A binder at this site has to cover aromatic and aliphatic side chains displayed on helices while also accommodating the acidic, basic and amide groups among them. The target is a phage protein from Peptostreptococcus, possibly a single domain of it, and the binder is an antibody Fv.

Target sequence: MAKKNVEKKENEAVQERVEELYDKQDFIDNAKELGYERYIVVGALFDCDKDRLSKKELDNLVNKFLRK

Starting design: VH: EVQLQESGPSLVKPSQTLSLTCSVTGDSITSGIWNWIRKFPGNKLEYMGYIYSPRSIAYNPSLESRISITRDTSKNQYYLQLNSVTTEDTATYFCARLPLSGKTDYWGQGTTLTVSS VL: QAVVTQESALTTSPGETVTLTCRSSTGAVDRRYFINWVQEKPDHLFTGLIGGTSNRVPGVPARFSGSLIGDKAALTITGAQTEDEAIYFCALLYDDVFVFGGGTKLTVL

Computed backbone of the complex, before any changes:
């Protein structure tokens, strides 16, 4: 019970941290290290209005691009 | 409405360099991934490469020693250069924007190149 | 280098359902290959049908659908029409470069 509550609270604290932001070009240049084809990262970012994104935002855009 | 049109020579001699232009109207070439594709006699397609930006260009490995794809954003054009052509490079060449999220594809009409002595 | 294989020819009739397949020599086809399907009609008229497994290109009739069936990509035409007589190519993305299949000639009689 107490151990489970501590892990939940720690996870909530991690989720409140500010995610690091990266340039679109940084994601494109490092696509293969992220496990993506470069063409797909370019396609996923095509209509994105932001100049800087978190890794989570990129992963969401790639998933949406591949599922659309 | 977006349109693509290829231009260039219809006949080139072996060992020369092929240079083709794709003129894009109706959208900016900074707003897409721009491809070169060729169709050989006998119905075989070969993907040649793409340009997204000067930093993001890819080439078919079979052509990498001979191919260059560039663009000129002020003219809204992108280009194919293929060095040291042989009769095996005889084909119809297409410029194209392949499907992207929420956007249709566009293909040029194709331009036929014959490589002959 | 990867080889992409399609049926060389298929024949169907108006109103029938036909499925074209696209196989990779490297293994099972999945969404990471960014599967494209394109149609070629006479006078070198190329039209994209599917861009990314099942994502129909805007303006393409709803009778065209893309999917994965077993280890292959598939293009299904539900209720084929005579104007669907064409050559159909699939393309798979490998290492930032597409590889086209040999094309399927669909005849609608």
């Amino acid at each position: 019970m107490a151990k489970k509550n501590v892990e939940k609270k720690e996870n909530e604290a991690v989720q409140e941290r500010v995610e690091e932001l990266y340039d679109k070009q940084d994601f494109i240049d490092n696509a293969k290290e992220l496990g993506y084809e470069r063409y797909i990262v370019v396609g996923a970012l095509f209509d994105c209005d932001k100049d800087r994104l978190s890794k989570k935002e990129l992963d969401n855009l790639v998933n949406k691009f591949l599922r659309k | 409405e977006v349109q693509l049109q290829e231009s260039g020579p219809s006949l080139v001699k072996p060992s020369q360099t092929l240079s083709l232009t794709c003129s894009v109207t109706g959208d900016s070439i900074t707003s897409g991934i721009w491809n070169w594709i060729r169709k050989f006699p006998g119905n075989k397609l070969e993907y040649m490469g793409y340009i997204y930006s000067p930093r993001s260009i890819a080439y078919n490995p079979s052509l990498e020693s001979r191919i260059s794809i560039t663009r000129d954003t002020s003219k809204n054009q992108y280009y194919l250069q293929l060095n040291s052509v042989t009769t095996e490079d005889t084909a119809t060449y297409f410029c194209a924007r392949l499907p992207l999220s929420g956007k249709t594809d566009y293909w040029g009409q194709g331009t036929t190149l014959t490589v002959s002595s | 280098q990867a080889v992409v294989t399609q049926e060389s020819a298929l024949t169907t009739s108006p109103g029938e359902t036909v499925t074209l397949t696209c196989r990779s020599s490297t293994g099972a086809v999945d969404r990471r290959y960014f599967i494209n399907w394109v149609q070629e009609k006479p006078d070198h008229l190329f039209t994209g049908l599917i861009g990314g497994t099942s994502n129909r290109v805007p303006g393409v009739p709803a009778r065209f659908s893309g999917s994965l069936i077993g280890d292959k990509a598939a293009l299904t035409i539900t209720g084929a029409q005579t104007e669907d007589e064409a050559i159909y190519f699939c393309a798979l993305l490998y290492d930032d470069v597409f590889v086209f299949g040999g094309g399927t000639k669909l005849t609608v009689l």

All structures and changes in binding are computational predictions, with no measurement to confirm them. Numbering is sequential along each chain and follows no antibody scheme. Binder residues are labelled heavy or light, and unlabelled residues belong to the target. Each trial modifies the current lead, which is initially the starting design.

In trial 1, with heavy L100F and light F34N, the predicted affinity for the target falls. In CDR-H3, heavy Phe100 keeps the leucine's contact with Phe46 and adds Gly43. In CDR-L1, light Phe34 lies against Tyr39, Ile40 and Phe65, whereas the smaller, polar asparagine reaches only Ile40. Uncovering this hydrophobic patch is a plausible cause, although neither mutation is tested alone. Both are discarded.

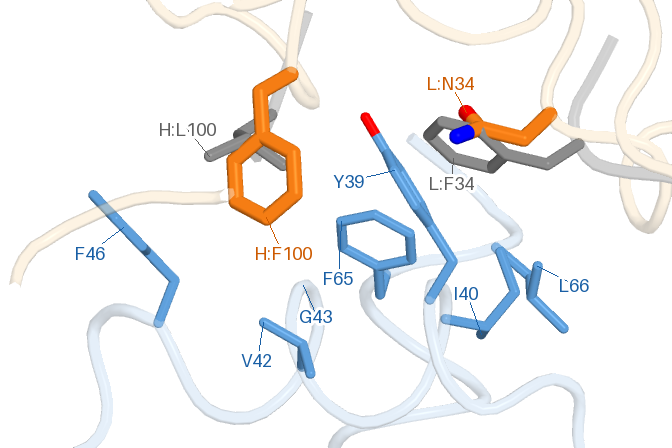
Heavy L100F and light F34N near Tyr39, Ile40, Gly43, Phe46 and Phe65, with old side chains gray, new ones orange and target residues blue. Here and below, any dashes link polar atoms that lie close in one sampled model; only those that persist from model to model count as bonds in the text.

In trial 2, variant light D95Y behaves in the model as a binder equivalent to the current lead. Light Asp95, in CDR-L3, makes a backbone hydrogen bond to Glu37 but also places two negative charges close together. Tyrosine gives up both the bond and the repulsion, and the effects may cancel. Aspartate stays.

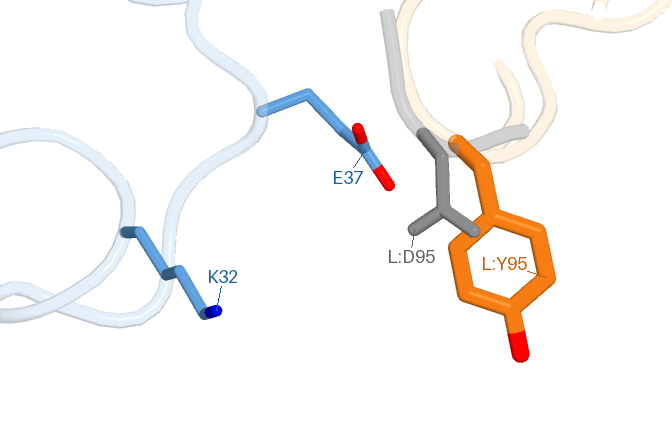
Light D95Y beside Lys32 and Glu37.

Trial 3 introduces heavy I57Q and heavy K103R, and the predicted hold on the target is neither tighter nor looser. Heavy position 57, in CDR-H2, bonds to Arg38 through its backbone with either side chain. In CDR-H3, heavy Arg103 preserves the lysine's packing against Phe46 and adds a salt bridge to Asp47, whose value may be offset by the cost of desolvating the charges. Neither mutation is kept.

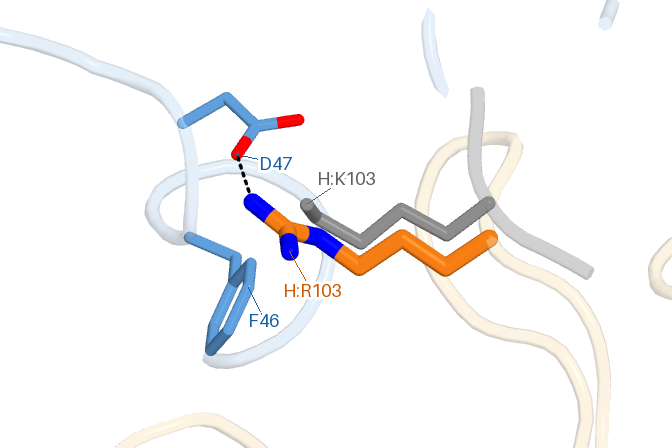
Heavy K103R beside Phe46 and Asp47.

The heavy Y50G mutant of trial 4 is expected to bind just as the current lead does. Removing this CDR-H2 tyrosine costs a hydrogen bond to Arg38 and packing against Tyr39. Its neighbours appear to compensate: heavy Tyr52 now meets both residues, and heavy Ser53 bonds to Gln25. The current lead is unchanged.

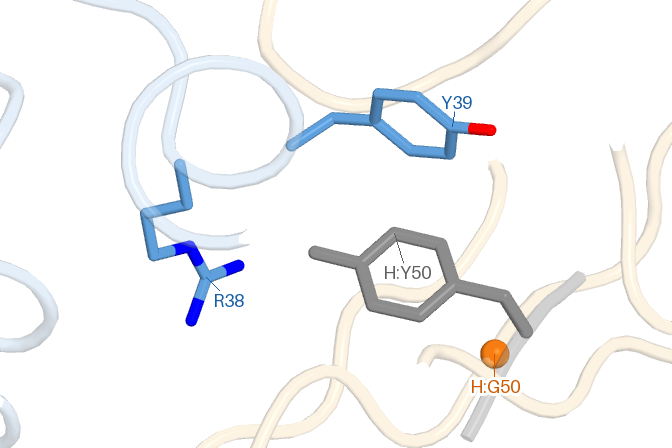
Heavy Y50G beside Arg38 and Tyr39.

In terms of predicted binding, light N55D in trial 5 is neither a gain nor a loss. This CDR-L2 residue continues to rest against Lys68, and a hydrogen bond forms between their backbones. The new carboxylate makes no salt bridge with the lysine, which may be why the complementary charge brings no benefit. Asparagine is retained.

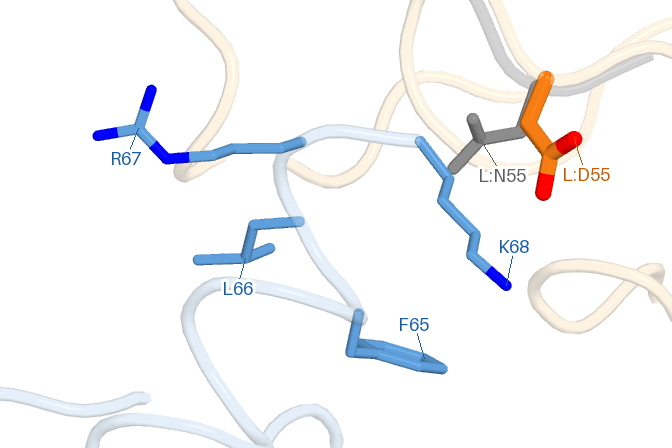
Light N55D near the target segment from Phe65 to Lys68.

In trial 6, the modelled light G52S variant looks like neither a better nor a worse binder than the current lead. The CDR-L2 glycine only grazes Leu66, while serine hydrogen-bonds to the backbone of Phe65 and Leu66. Such bonds may simply replace those made with water. The mutation is not adopted.

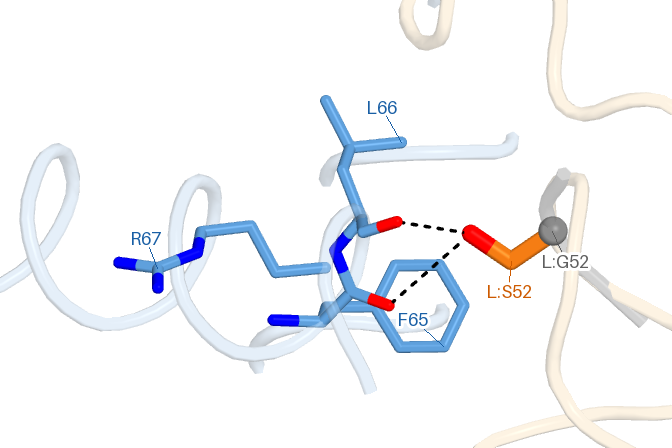
Light G52S beside Phe65, Leu66 and Arg67.

In trial 7, with heavy R55P, L100G and S101R, the predicted affinity falls sharply. Proline removes the salt bridge to Asp29 and the packing against Gln25 that heavy Arg55 supplies from CDR-H2. Glycine leaves Phe46 without the cover of heavy Leu100, while heavy Arg101 contacts Phe65 as the serine does. Heavy Tyr50 also loses its bond to Arg38, and light Arg31 its contact with Arg67. Lost side chains and altered loop conformations could both contribute, so no single mutation can be blamed. All three are dropped.

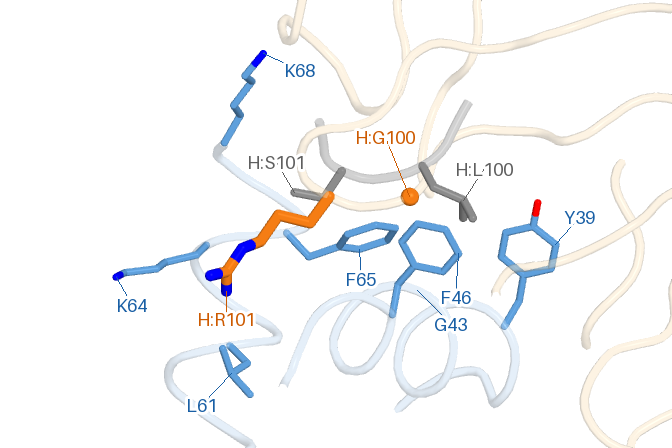
Heavy S101R and L100G near Tyr39, Gly43, Phe46 and Phe65.

In trial 8, the variant carrying heavy I57K, light R31K and light D96A behaves computationally as a severely compromised binder. Light Asp96, in CDR-L3, packs against Arg38, forms a salt bridge with it and bonds to the Tyr39 backbone; alanine keeps only a backbone bond to Glu37. Heavy positions 57 and 50 lose their hydrogen bonds to Arg38 as well. In CDR-L1, light Lys31 scarcely reaches Arg67, on which the arginine rests. Although heavy Ser101 gains a bond to the Phe65 backbone, the combined losses around Arg38 probably dominate. The set is rejected.

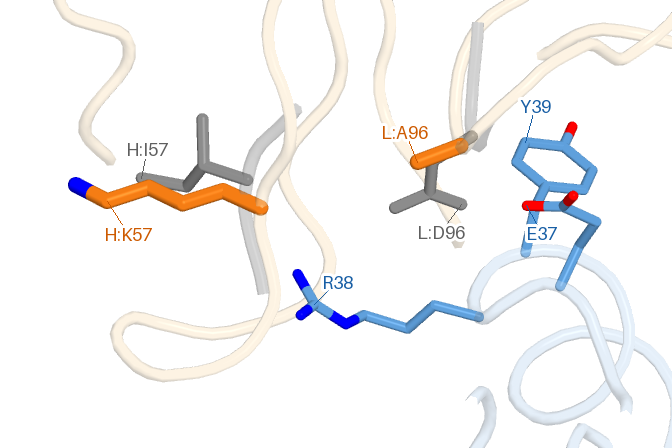
Light D96A and heavy I57K around Glu37, Arg38 and Tyr39.

Trial 9 introduces heavy A58S and heavy G102P, and the predicted hold on the target is tighter. Heavy position 58 only brushes Arg38 before and after, heavy Pro102 comes into marginal contact with Asp47, and heavy Ser101 loses its packing against Phe65. These contacts do not explain the gain. Proline might stiffen CDR-H3 in a useful shape, but its effect is not isolated. Both mutations enter the current lead.

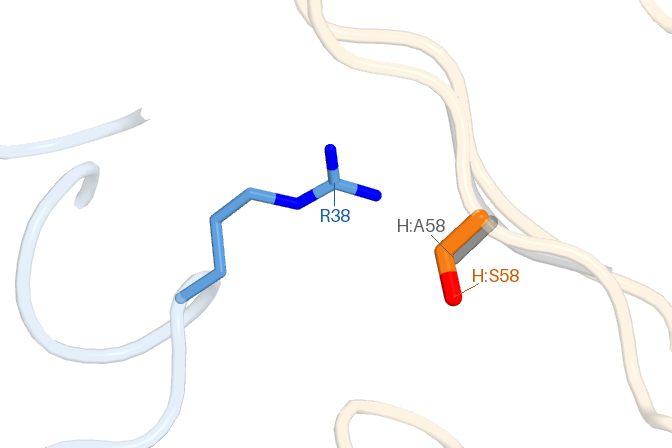
Heavy A58S beside Arg38.

The light F34Y mutant of trial 10 is expected to bind about as avidly as the current lead. Either ring covers Tyr39, Ile40 and Phe65, and the added hydroxyl makes no hydrogen bond to the target. The mutation is not taken up from this trial.

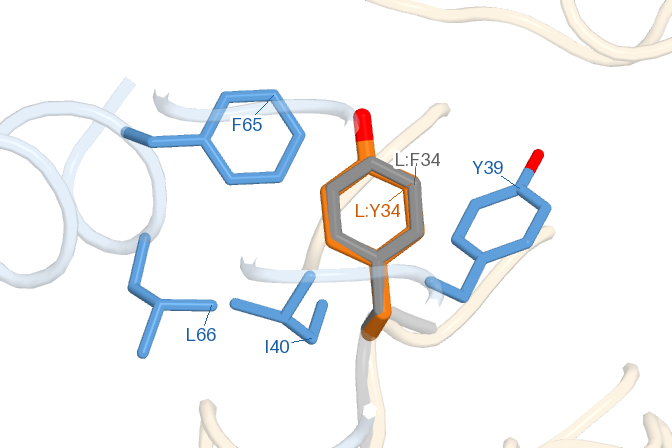
Light F34Y among Tyr39, Ile40, Phe65 and Leu66.

In terms of predicted binding, the combination of heavy I33L, heavy L98I and light S54R in trial 11 is a step backward. Heavy position 33, in CDR-H1, still packs against Tyr39 and Val42, and heavy position 98 remains at the fringe of Tyr39. Light Arg54 skims Arg67, as the serine does, and also Lys68, while light Arg31 gains contact with Leu66. No lost contact accounts for the result, though altered side-chain branching could disturb the fit. None of the three is kept.

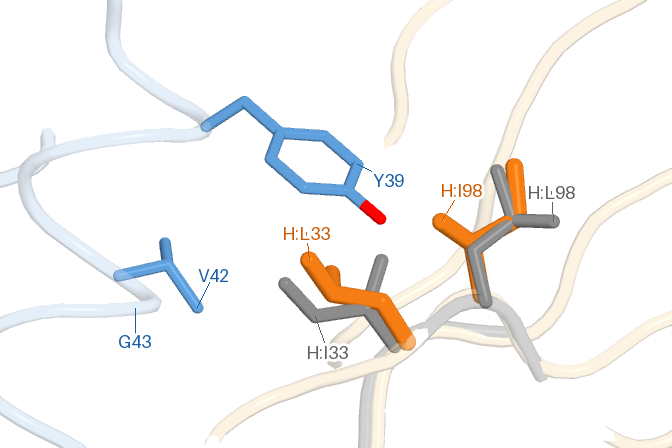
Heavy I33L and L98I near Tyr39, Val42 and Gly43.

In trial 12, the modelled light F34R variant looks no better and no worse a binder than the current lead. Arginine maintains the phenylalanine's contacts with Tyr39, Ile40 and Phe65 and bonds to the Phe65 backbone, while light Arg31 picks up Leu66. Together with the asparagine and tyrosine variants, this suggests that reach matters more here than aromaticity. The current lead stands.

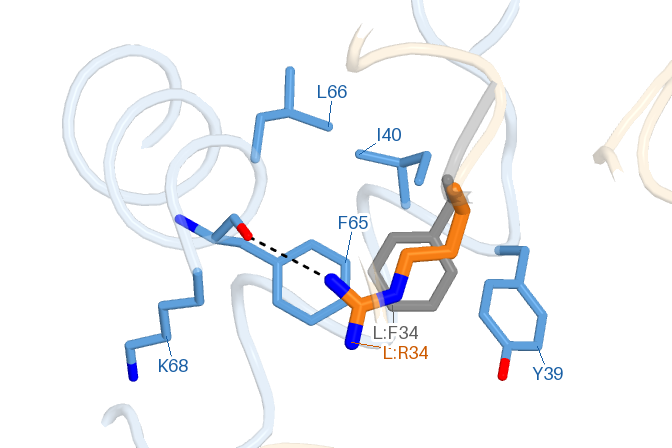
Light F34R among Tyr39, Ile40, Phe65 and Leu66.

In trial 13, with heavy S56T, the predicted affinity rises. Threonine preserves this CDR-H2 serine's hydrogen bond to Gln25 and adds packing against Ile28 and Arg38. Its extra methyl group probably buries more surface without sacrificing the hydroxyl. This gain belongs to a single mutation, which is carried forward.

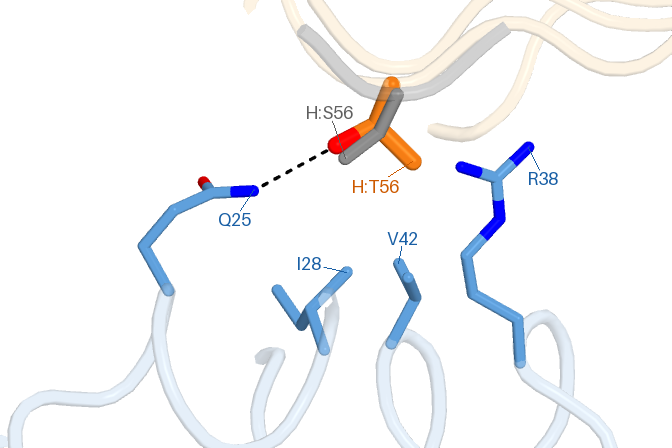
Heavy S56T among Gln25, Ile28, Arg38 and Val42.

In trial 14, the variant carrying heavy S53N, heavy K103H and light F34Y behaves in the model as an improved binder. Heavy Asn53 hydrogen-bonds to Gln25, where the shorter serine has no stable contact. Heavy His103 keeps the lysine's contact with Phe46 and adds both packing and a hydrogen bond with Asp47. Light Tyr34 covers the same patch as phenylalanine. Nearby, heavy Tyr52 gains packing against Ile28 and heavy Leu100 against Tyr39, while Arg38 loses its bond to heavy Tyr50 and its contact with heavy Thr56. Because light F34Y alone is neutral in trial 10, the heavy mutations are the likelier source of the gain, but their shares are unknown. All three are carried forward.

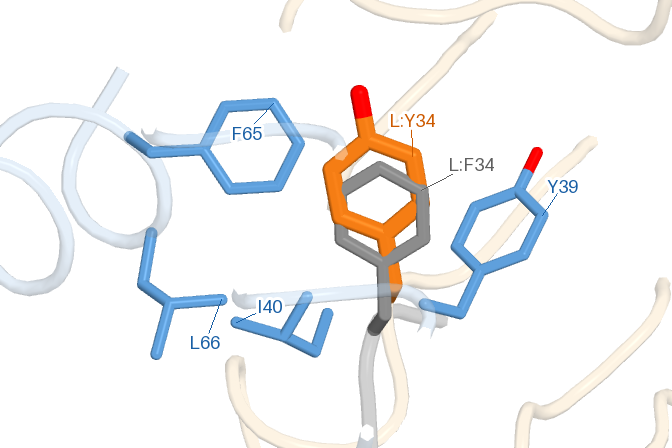
Light F34Y beside Tyr39, Ile40, Phe65 and Leu66.

Trial 15 introduces heavy S101G, light D30S and light Y33F, and the predicted hold on the target is essentially unchanged. Heavy position 101 is only in glancing contact with either residue in place, and neither CDR-L1 position steadily engages the target before or after, which probably explains the tolerance. These mutations are left out.

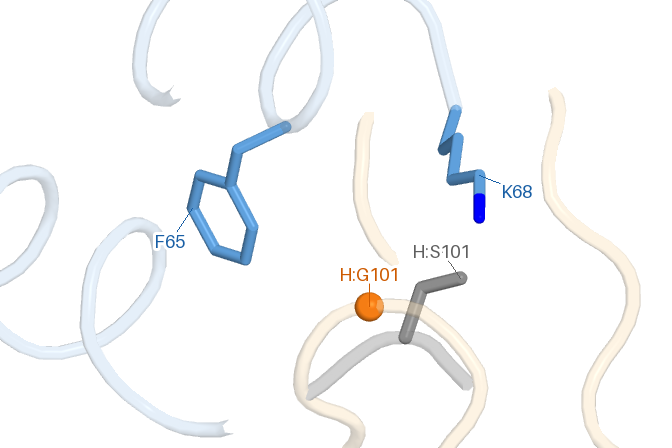
Heavy S101G near Phe65 and Lys68.

The best design overall is therefore that of trial 14. It carries heavy S53N, S56T, A58S, G102P and K103H together with light F34Y, has a confidently modelled interface, and is predicted to bind far better than the starting design.

Final design: VH: EVQLQESGPSLVKPSQTLSLTCSVTGDSITSGIWNWIRKFPGNKLEYMGYIYNPRTISYNPSLESRISITRDTSKNQYYLQLNSVTTEDTATYFCARLPLSPHTDYWGQGTTLTVSS VL: QAVVTQESALTTSPGETVTLTCRSSTGAVDRRYYINWVQEKPDHLFTGLIGGTSNRVPGVPARFSGSLIGDKAALTITGAQTEDEAIYFCALLYDDVFVFGGGTKLTVL

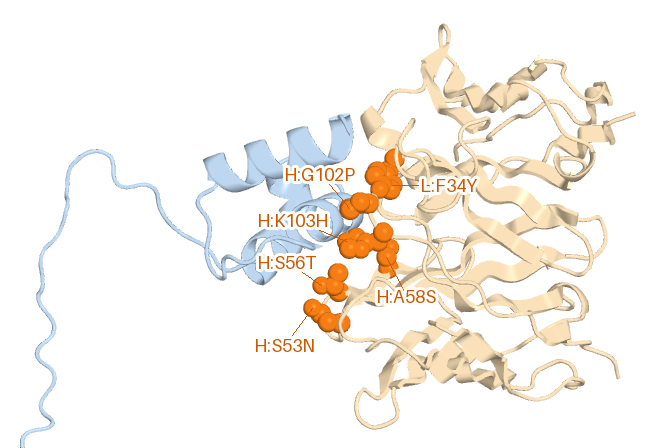
The final complex, with the target pale blue, the binder pale orange and side chains that differ from the start as orange spheres.

The predictions favor a binder that covers Tyr39, Ile40, Val42, Phe46 and Phe65 with substantial, largely nonpolar side chains, here heavy Ile33, Tyr52 and Leu100 and light Tyr34, Leu93 and Phe98. Light position 34 accepts phenylalanine, tyrosine or arginine, and heavy Tyr50 appears dispensable when its neighbours fill in. At the rim they favor compact hydrogen-bonding residues: heavy Thr56 against Gln25 and Ile28 and, on joint evidence, heavy Asn53 at Gln25 and heavy His103 at Phe46 and Asp47. Heavy Ser58 and Pro102 are favored as a pair despite little direct contact.

The predictions also favor keeping the salt bridges from heavy Arg55 to Asp29 and from light Asp96 to Arg38. They caution against shrinking heavy position 100 or light position 34, and against assuming that leucine and isoleucine are interchangeable, although all this evidence comes from combined mutations. Merely adding a salt bridge to Asp47, or hydrogen bonds to the target's C-terminal backbone, brings no predicted gain.